Student: How can a nanobody grip a helical surface that mixes greasy, aromatic and charged side chains? The target is replication factor A protein 3 from Lipomycetaceae, possibly just one domain of it.

Target: MNADGICPRVNAQYLKPYTESVVRLIGRVTQVNGDTAILDAAGSVTVHSTRDLVFTEGQIFEITGRVNADLSVKALDGINHGSDGNMDNVNKMVELVQRHKAFYYNI

Starting nanobody: QVQLQESGGGLVQPGGSLRLSCAASGSIFIPNLAGWYRQAPGKQRELVAAIKSDGRIKYADSVKGRFTISRDNAKNTVYLQMNSLKPEDTAVYYCTALYLRLLSDYWGQGTQVTVSS

Here is the predicted structure of the unmutated complex.
Amino acid sequence: MNADGICPRVNAQYLKPYTESVVRLIGRVTQVNGDTAILDAAGSVTVHSTRDLVFTEGQIFEITGRVNADLSVKALDGINHGSDGNMDNVNKMVELVQRHKAFYYNI
Amino acid sequence: QVQLQESGGGLVQPGGSLRLSCAASGSIFIPNLAGWYRQAPGKQRELVAAIKSDGRIKYADSVKGRFTISRDNAKNTVYLQMNSLKPEDTAVYYCTALYLRLLSDYWGQGTQVTVSS
Repeated sequence: MNADGICPRVNAQYLKPYTESVVRLIGRVTQVNGDTAILDAAGSVTVHSTRDLVFTEGQIFEITGRVNADLSVKALDGINHGSDGNMDNVNKMVELVQRHKAFYYNI
Repeated sequence: QVQLQESGGGLVQPGGSLRLSCAASGSIFIPNLAGWYRQAPGKQRELVAAIKSDGRIKYADSVKGRFTISRDNAKNTVYLQMNSLKPEDTAVYYCTALYLRLLSDYWGQGTQVTVSS
């Protein structure tokens, strides 16, 4: 969280600066293994769910979660956006906002 | 296609003032974020000042109290008033504008500011 309570938008390329921070990650589920899923978000991200969050392969999820030291994400909340999203546009938006992170996220 | 043109740079003595301008052409939209970054030789580009479409402003700590960002939406132009200039302010200043509806940011070519005796 930054000073405004806004979670930084990230993908696989922008996780490392946010270890131990809560972030917002949007990605498409490519694999489900129990309470763990792999999301494609300009690269693979391992997401550990709570028992209340059920991942479905092929679906786009928006995850609010804490970035672990190993760059996996522990989900605190999630929204299933269905299968029809445009991940290229999502990843372009992440790149754009991260290019201006000094303004948006005080970092 | 949006184009940004900086002007107002130059050589100035320490303690002096300059006013930079950044005029946008090629869009009727107000950008979500507009502002100024600078880059000195051998250093990373750093934020100087920026203004959001909702009017919120951020300054780098090193320029607070000396620099003022403002905008004129009718002229599609952003200004940076730089007072009490120091040699450490010497850099190329780049104007930028971010348009979320276009999924793009745009950058000017840069204007040199040199603060030297």

Tutor: It has to cover the nonpolar groups while giving the polar ones partners. All structures and binding outcomes here are predictions, with no measured affinities behind them. Numbering runs sequentially along each chain, without an antibody scheme.

Student: Then is the binder substitution D105E, in CDR3, bad news for binding?

Tutor: Yes, predicted binding suffers badly. D105 lies against target L96, forms a salt bridge with R99 and hydrogen-bonds to H100. Glutamate keeps the charge, yet the candidate has no reliable pose. Its extra methylene may misplace the carboxylate.

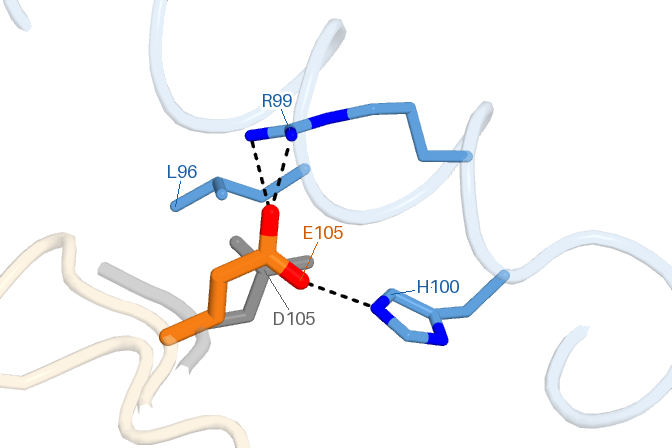
D105E beside target L96, R99 and H100, with the old side chain gray, the new one orange and target residues blue. Only one of the repeated predictions is pictured each time, with dashes for its possible hydrogen bonds; the discussion ignores those that don't recur across predictions.

Student: What happens to binding with L98D, also in CDR3?

Tutor: It likely drops steeply. The leucine rests on target L96 and H100, and with aspartate no convincing complex emerges. Burying a charge there is probably costly.

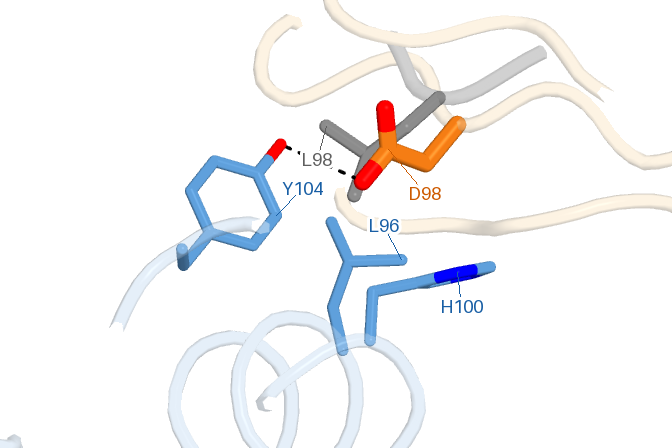
L98D with target L96, H100 and Y104.

Student: Does K58W, in CDR2, bind less or more avidly than the best design so far?

Tutor: Far less avidly, by prediction, with no dependable pose. K58 lies along target F103 and hydrogen-bonds to N106 and the backbone of A102. A rigid indole presumably cannot replace that flexible reach.

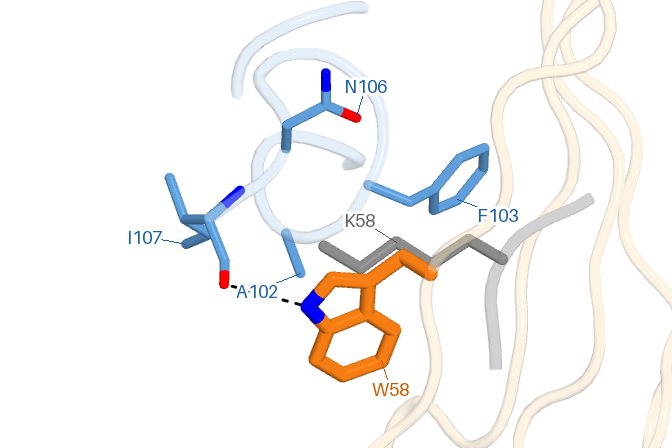
K58W with target A102, F103, N106 and I107.

Student: Is binding enhanced by L103P in CDR3?

Tutor: No, it is predicted to be greatly diminished. Binder L103 leans on target N89, while the proline candidate finds no secure placement. Proline restricts the backbone and may distort the loop.

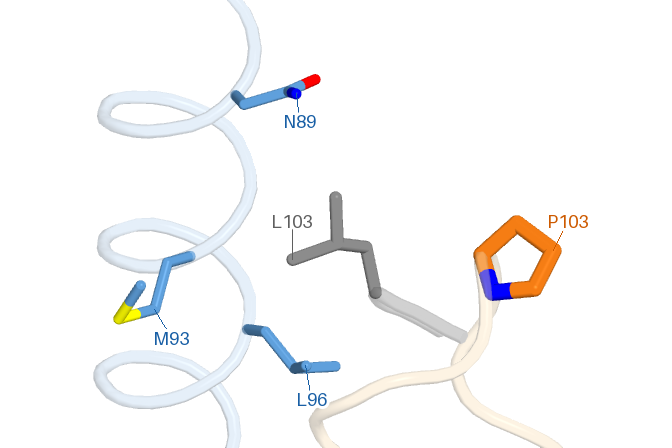
L103P laid onto the earlier design's pose, with target N89, M93 and L96.

Student: Is S104V, next door, bad news?

Tutor: No, good news: predicted binding rises, and this becomes the best design so far. Serine and valine both only graze target L96, but binder L98 gains contact with target Y104. The branched valine may help indirectly, by shaping CDR3.

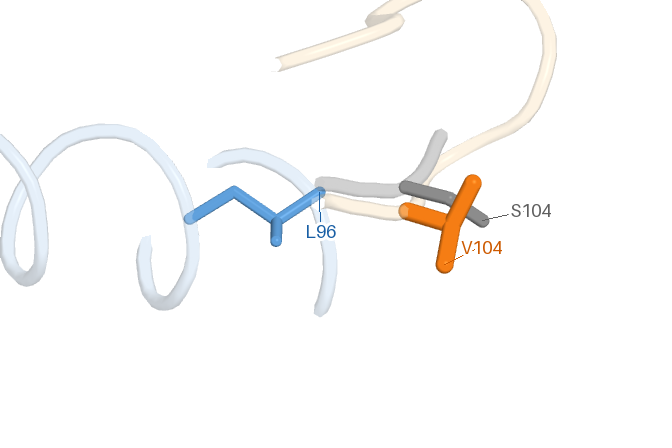
S104V with target L96.

Student: With V104 kept, what happens to binding with K52I in CDR2?

Tutor: It likely goes down. K52 packs against target F103, whereas isoleucine merely brushes F103 and Y104. Binder L100 gains contact with target V97, and binder D105 with R99, without making up the difference. Lysine's longer chain may cover the ring better.

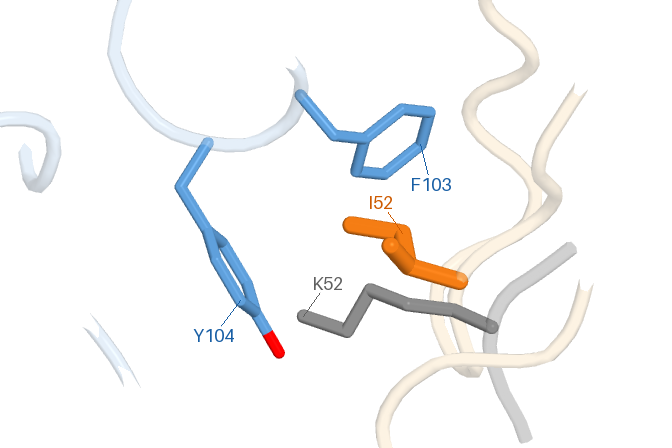
K52I with target F103 and Y104.

Student: Does D105A bind less or more avidly?

Tutor: Much less avidly, the prediction says, and its placement is uncertain. Alanine cannot make aspartate's salt bridge to target R99 or its hydrogen bond to H100, and probably offers too little surface to compensate.

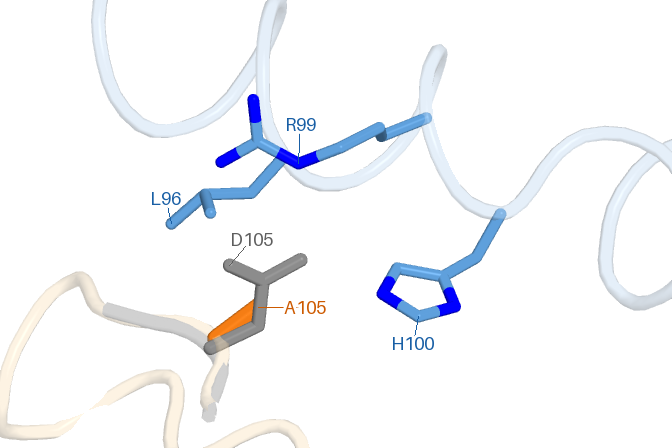
D105A laid onto the earlier design's pose, with target L96, R99 and H100.

Student: Is binding enhanced by L98Y?

Tutor: No, expected binding is sharply diminished. Binder L98 now nestles among target L96, H100 and Y104, and tyrosine yields no trustworthy pose. The space may be too tight for its ring.

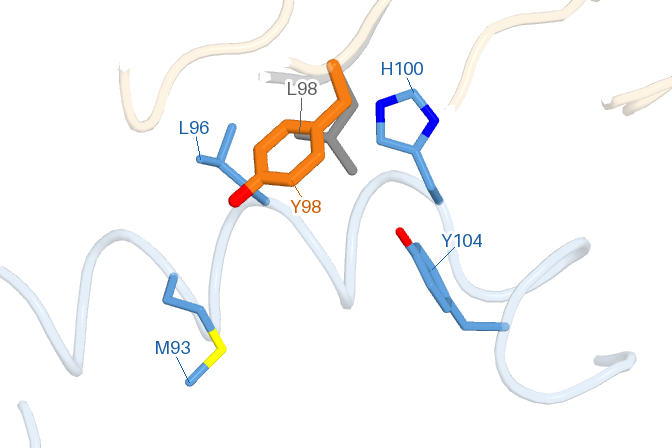
L98Y laid onto the earlier design's pose, with target M93, L96, H100 and Y104.

Student: Is L98F, without the hydroxyl, bad news?

Tutor: Yes, predicted binding suffers heavily. Phenylalanine keeps leucine's contacts with target L96 and Y104 but loses H100. That suggests shape matters here as well as greasiness.

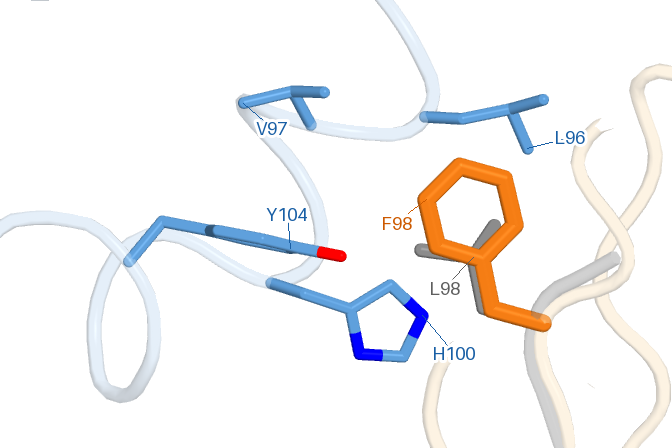
L98F with target L96, V97, H100 and Y104.

Student: What happens to binding with L100W in CDR3?

Tutor: It likely goes up, making this the best design so far. Binder L100 only skims target M93, V97 and Y104. Tryptophan packs against these and L96, and hydrogen-bonds to Y104. Binder L98 gives up its contacts with L96 and Y104, but the broad indole appears to more than repay that by filling an underused hydrophobic patch.

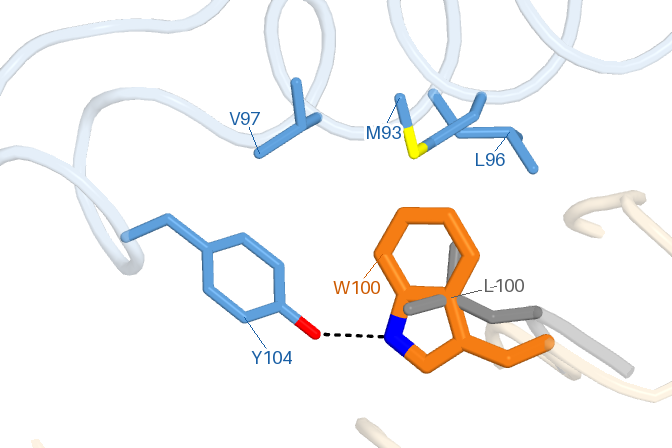
L100W with target M93, L96, V97 and Y104.

Student: Carrying V104 and W100 forward, does L98G bind less or more avidly?

Tutor: Far less avidly, as modelled, with no settled pose. L98 now rests only on target H100, but evidently still matters. Glycine may leave a cavity and loosen the loop.

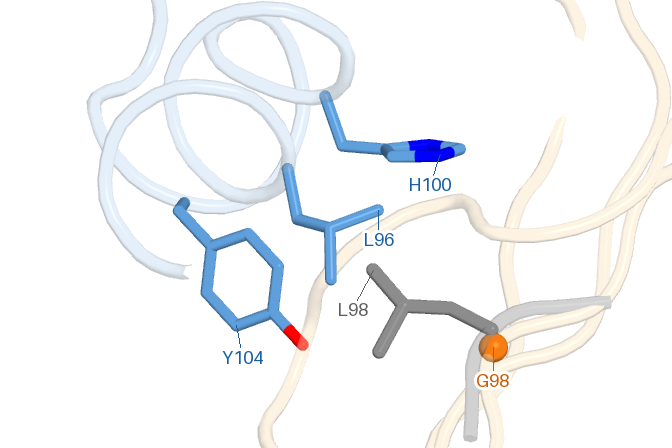
L98G laid onto the earlier design's pose, with target L96, H100 and Y104.

Student: Is binding enhanced by R56S in CDR2?

Tutor: No, predicted binding is essentially unaltered, so R56 stays. The arginine hardly reaches target F103, and serine makes no lasting contact. There seems to be little to lose at this edge.

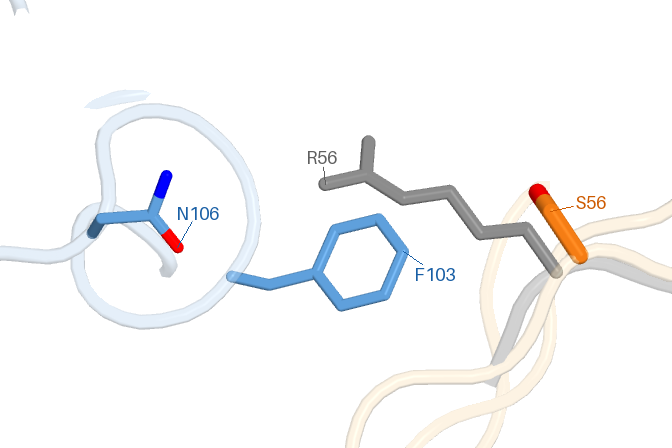
R56S with target F103 and N106.

Student: Is T96Q, at the start of CDR3, bad news?

Tutor: Yes, predicted binding suffers severely. Binder T96 tucks against target H100, and glutamine leaves the pose unresolved. The longer side chain may crowd the histidine, which binder L33, Y37, L98, D105 and W107 also surround.

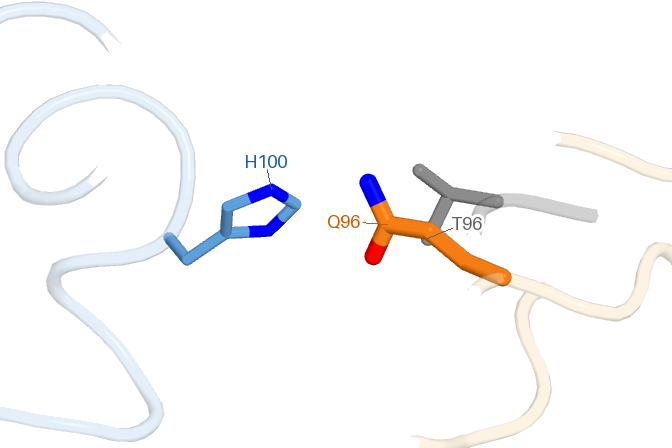
T96Q with target H100.

Student: What happens to binding with D105E now that V104 and W100 are present?

Tutor: It likely plunges again, without a credible pose. Aspartate still meets target L96, R99 and H100, and gains elsewhere apparently do not make room for a longer acid.

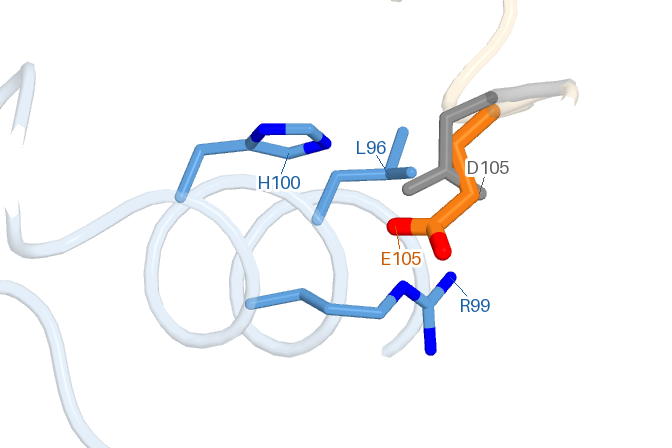
D105E laid onto the earlier design's pose, with target L96, R99 and H100.

Student: Does D105W bind less or more avidly than the best design so far?

Tutor: About equally avidly, by prediction, so D105 stays. The pose shifts, though. Tryptophan gives up the bonds to target R99 and H100 and lies on K92, M93 and L96. Binder L33 loses target H100 and F103, and binder Y37 loses its hydrogen bond to H100. Meanwhile binder K52 gains hydrogen bonds to target N106 and the F103 backbone, and touches I107. This looks like a trade of one arrangement for another.

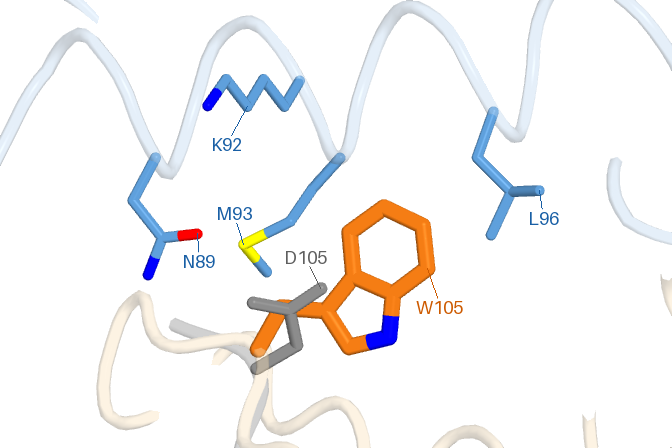
D105W with the old binder laid onto the new pose, showing target N89, K92, M93 and L96.

Student: Is binding enhanced by L98Y alongside W100?

Tutor: No, predicted binding is again greatly diminished. Leucine's contact with target H100 gives way to a complex with no clear pose. As before, the ring probably fits poorly.

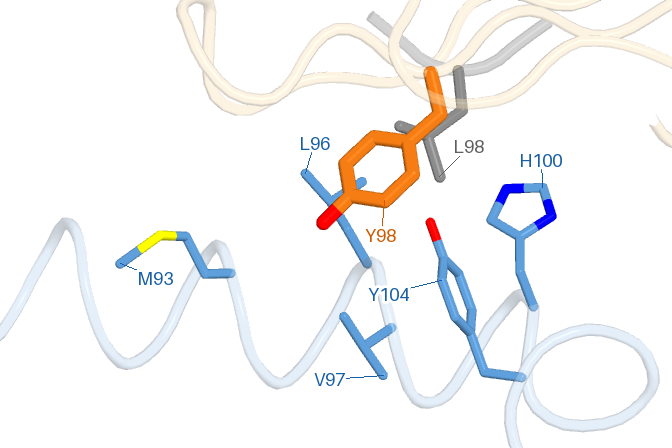
L98Y with target M93, L96, V97, H100 and Y104.

Student: Is L103W bad news?

Tutor: Yes, predicted binding suffers. Binder L103 now lies against target N89 and K92. Tryptophan keeps both and adds M93, but binder W100 loses its packing against target Y104. The new bulk may nudge W100 out of its best position.

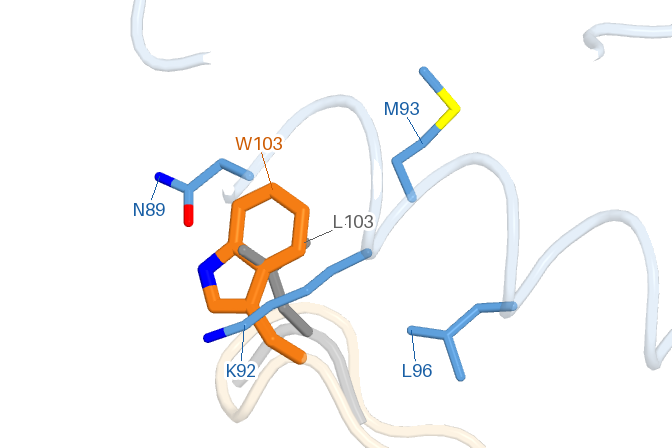
L103W with target N89, K92, M93 and L96.

Student: What happens to binding with L103R?

Tutor: It likely falls a long way, and no firm pose remains. Leucine offers target N89 and K92 a neutral surface, whereas arginine brings a positive charge that K92 may repel.

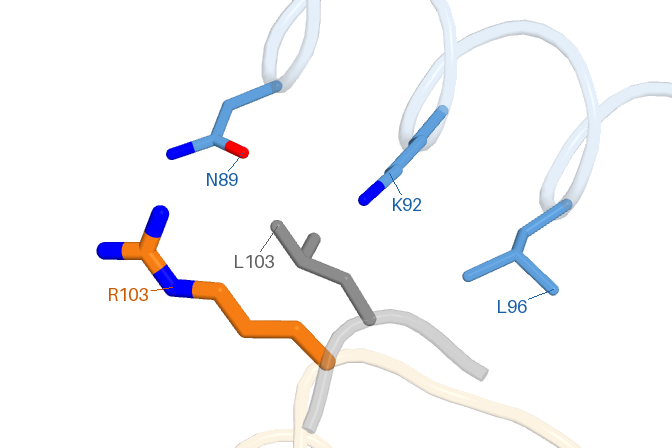
L103R laid onto the earlier design's pose, with target N89, K92 and L96.

Student: Which design is best overall?

Tutor: The one carrying S104V and L100W. It is predicted to bind far better than the start, with a moderately confident interface.

Final nanobody: QVQLQESGGGLVQPGGSLRLSCAASGSIFIPNLAGWYRQAPGKQRELVAAIKSDGRIKYADSVKGRFTISRDNAKNTVYLQMNSLKPEDTAVYYCTALYWRLLVDYWGQGTQVTVSS

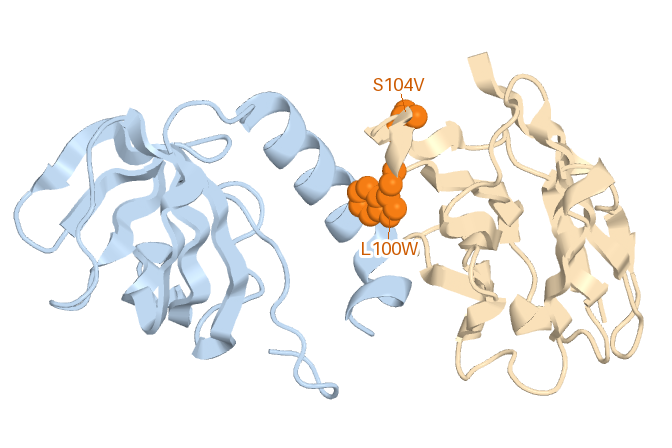
The whole final complex, with the target pale blue, the binder pale orange and the side chains that differ from the start as orange spheres.

Student: So what does this target want from a binder?

Tutor: The predictions favor a close fit around target H100, with compact threonine at binder 96, leucine at 98, and aspartate at 105 also pairing with target R99. Binder Y37 supplies a hydrogen bond to that histidine, and L33 and W107 pack against it, though those positions are untested.

They favor tryptophan at binder 100 to cover target M93, L96, V97 and Y104, with valine at binder 104 as likely loop support and leucine at binder 103 against target N89 and K92. Around target F103, they favor the long lysines at binder 52 and 58, the latter also bonding to target N106. Binder 56 tolerates serine.

On the binder, they argue against rings, aspartate or glycine at 98, glutamine at 96, isoleucine at 52, tryptophan at 58, and proline, arginine or tryptophan at 103. At 105, glutamate and alanine fare badly, and tryptophan only breaks even in a shifted pose. Added bulk is predicted to pay where a hydrophobic patch is loosely covered, and seldom where the fit is already close.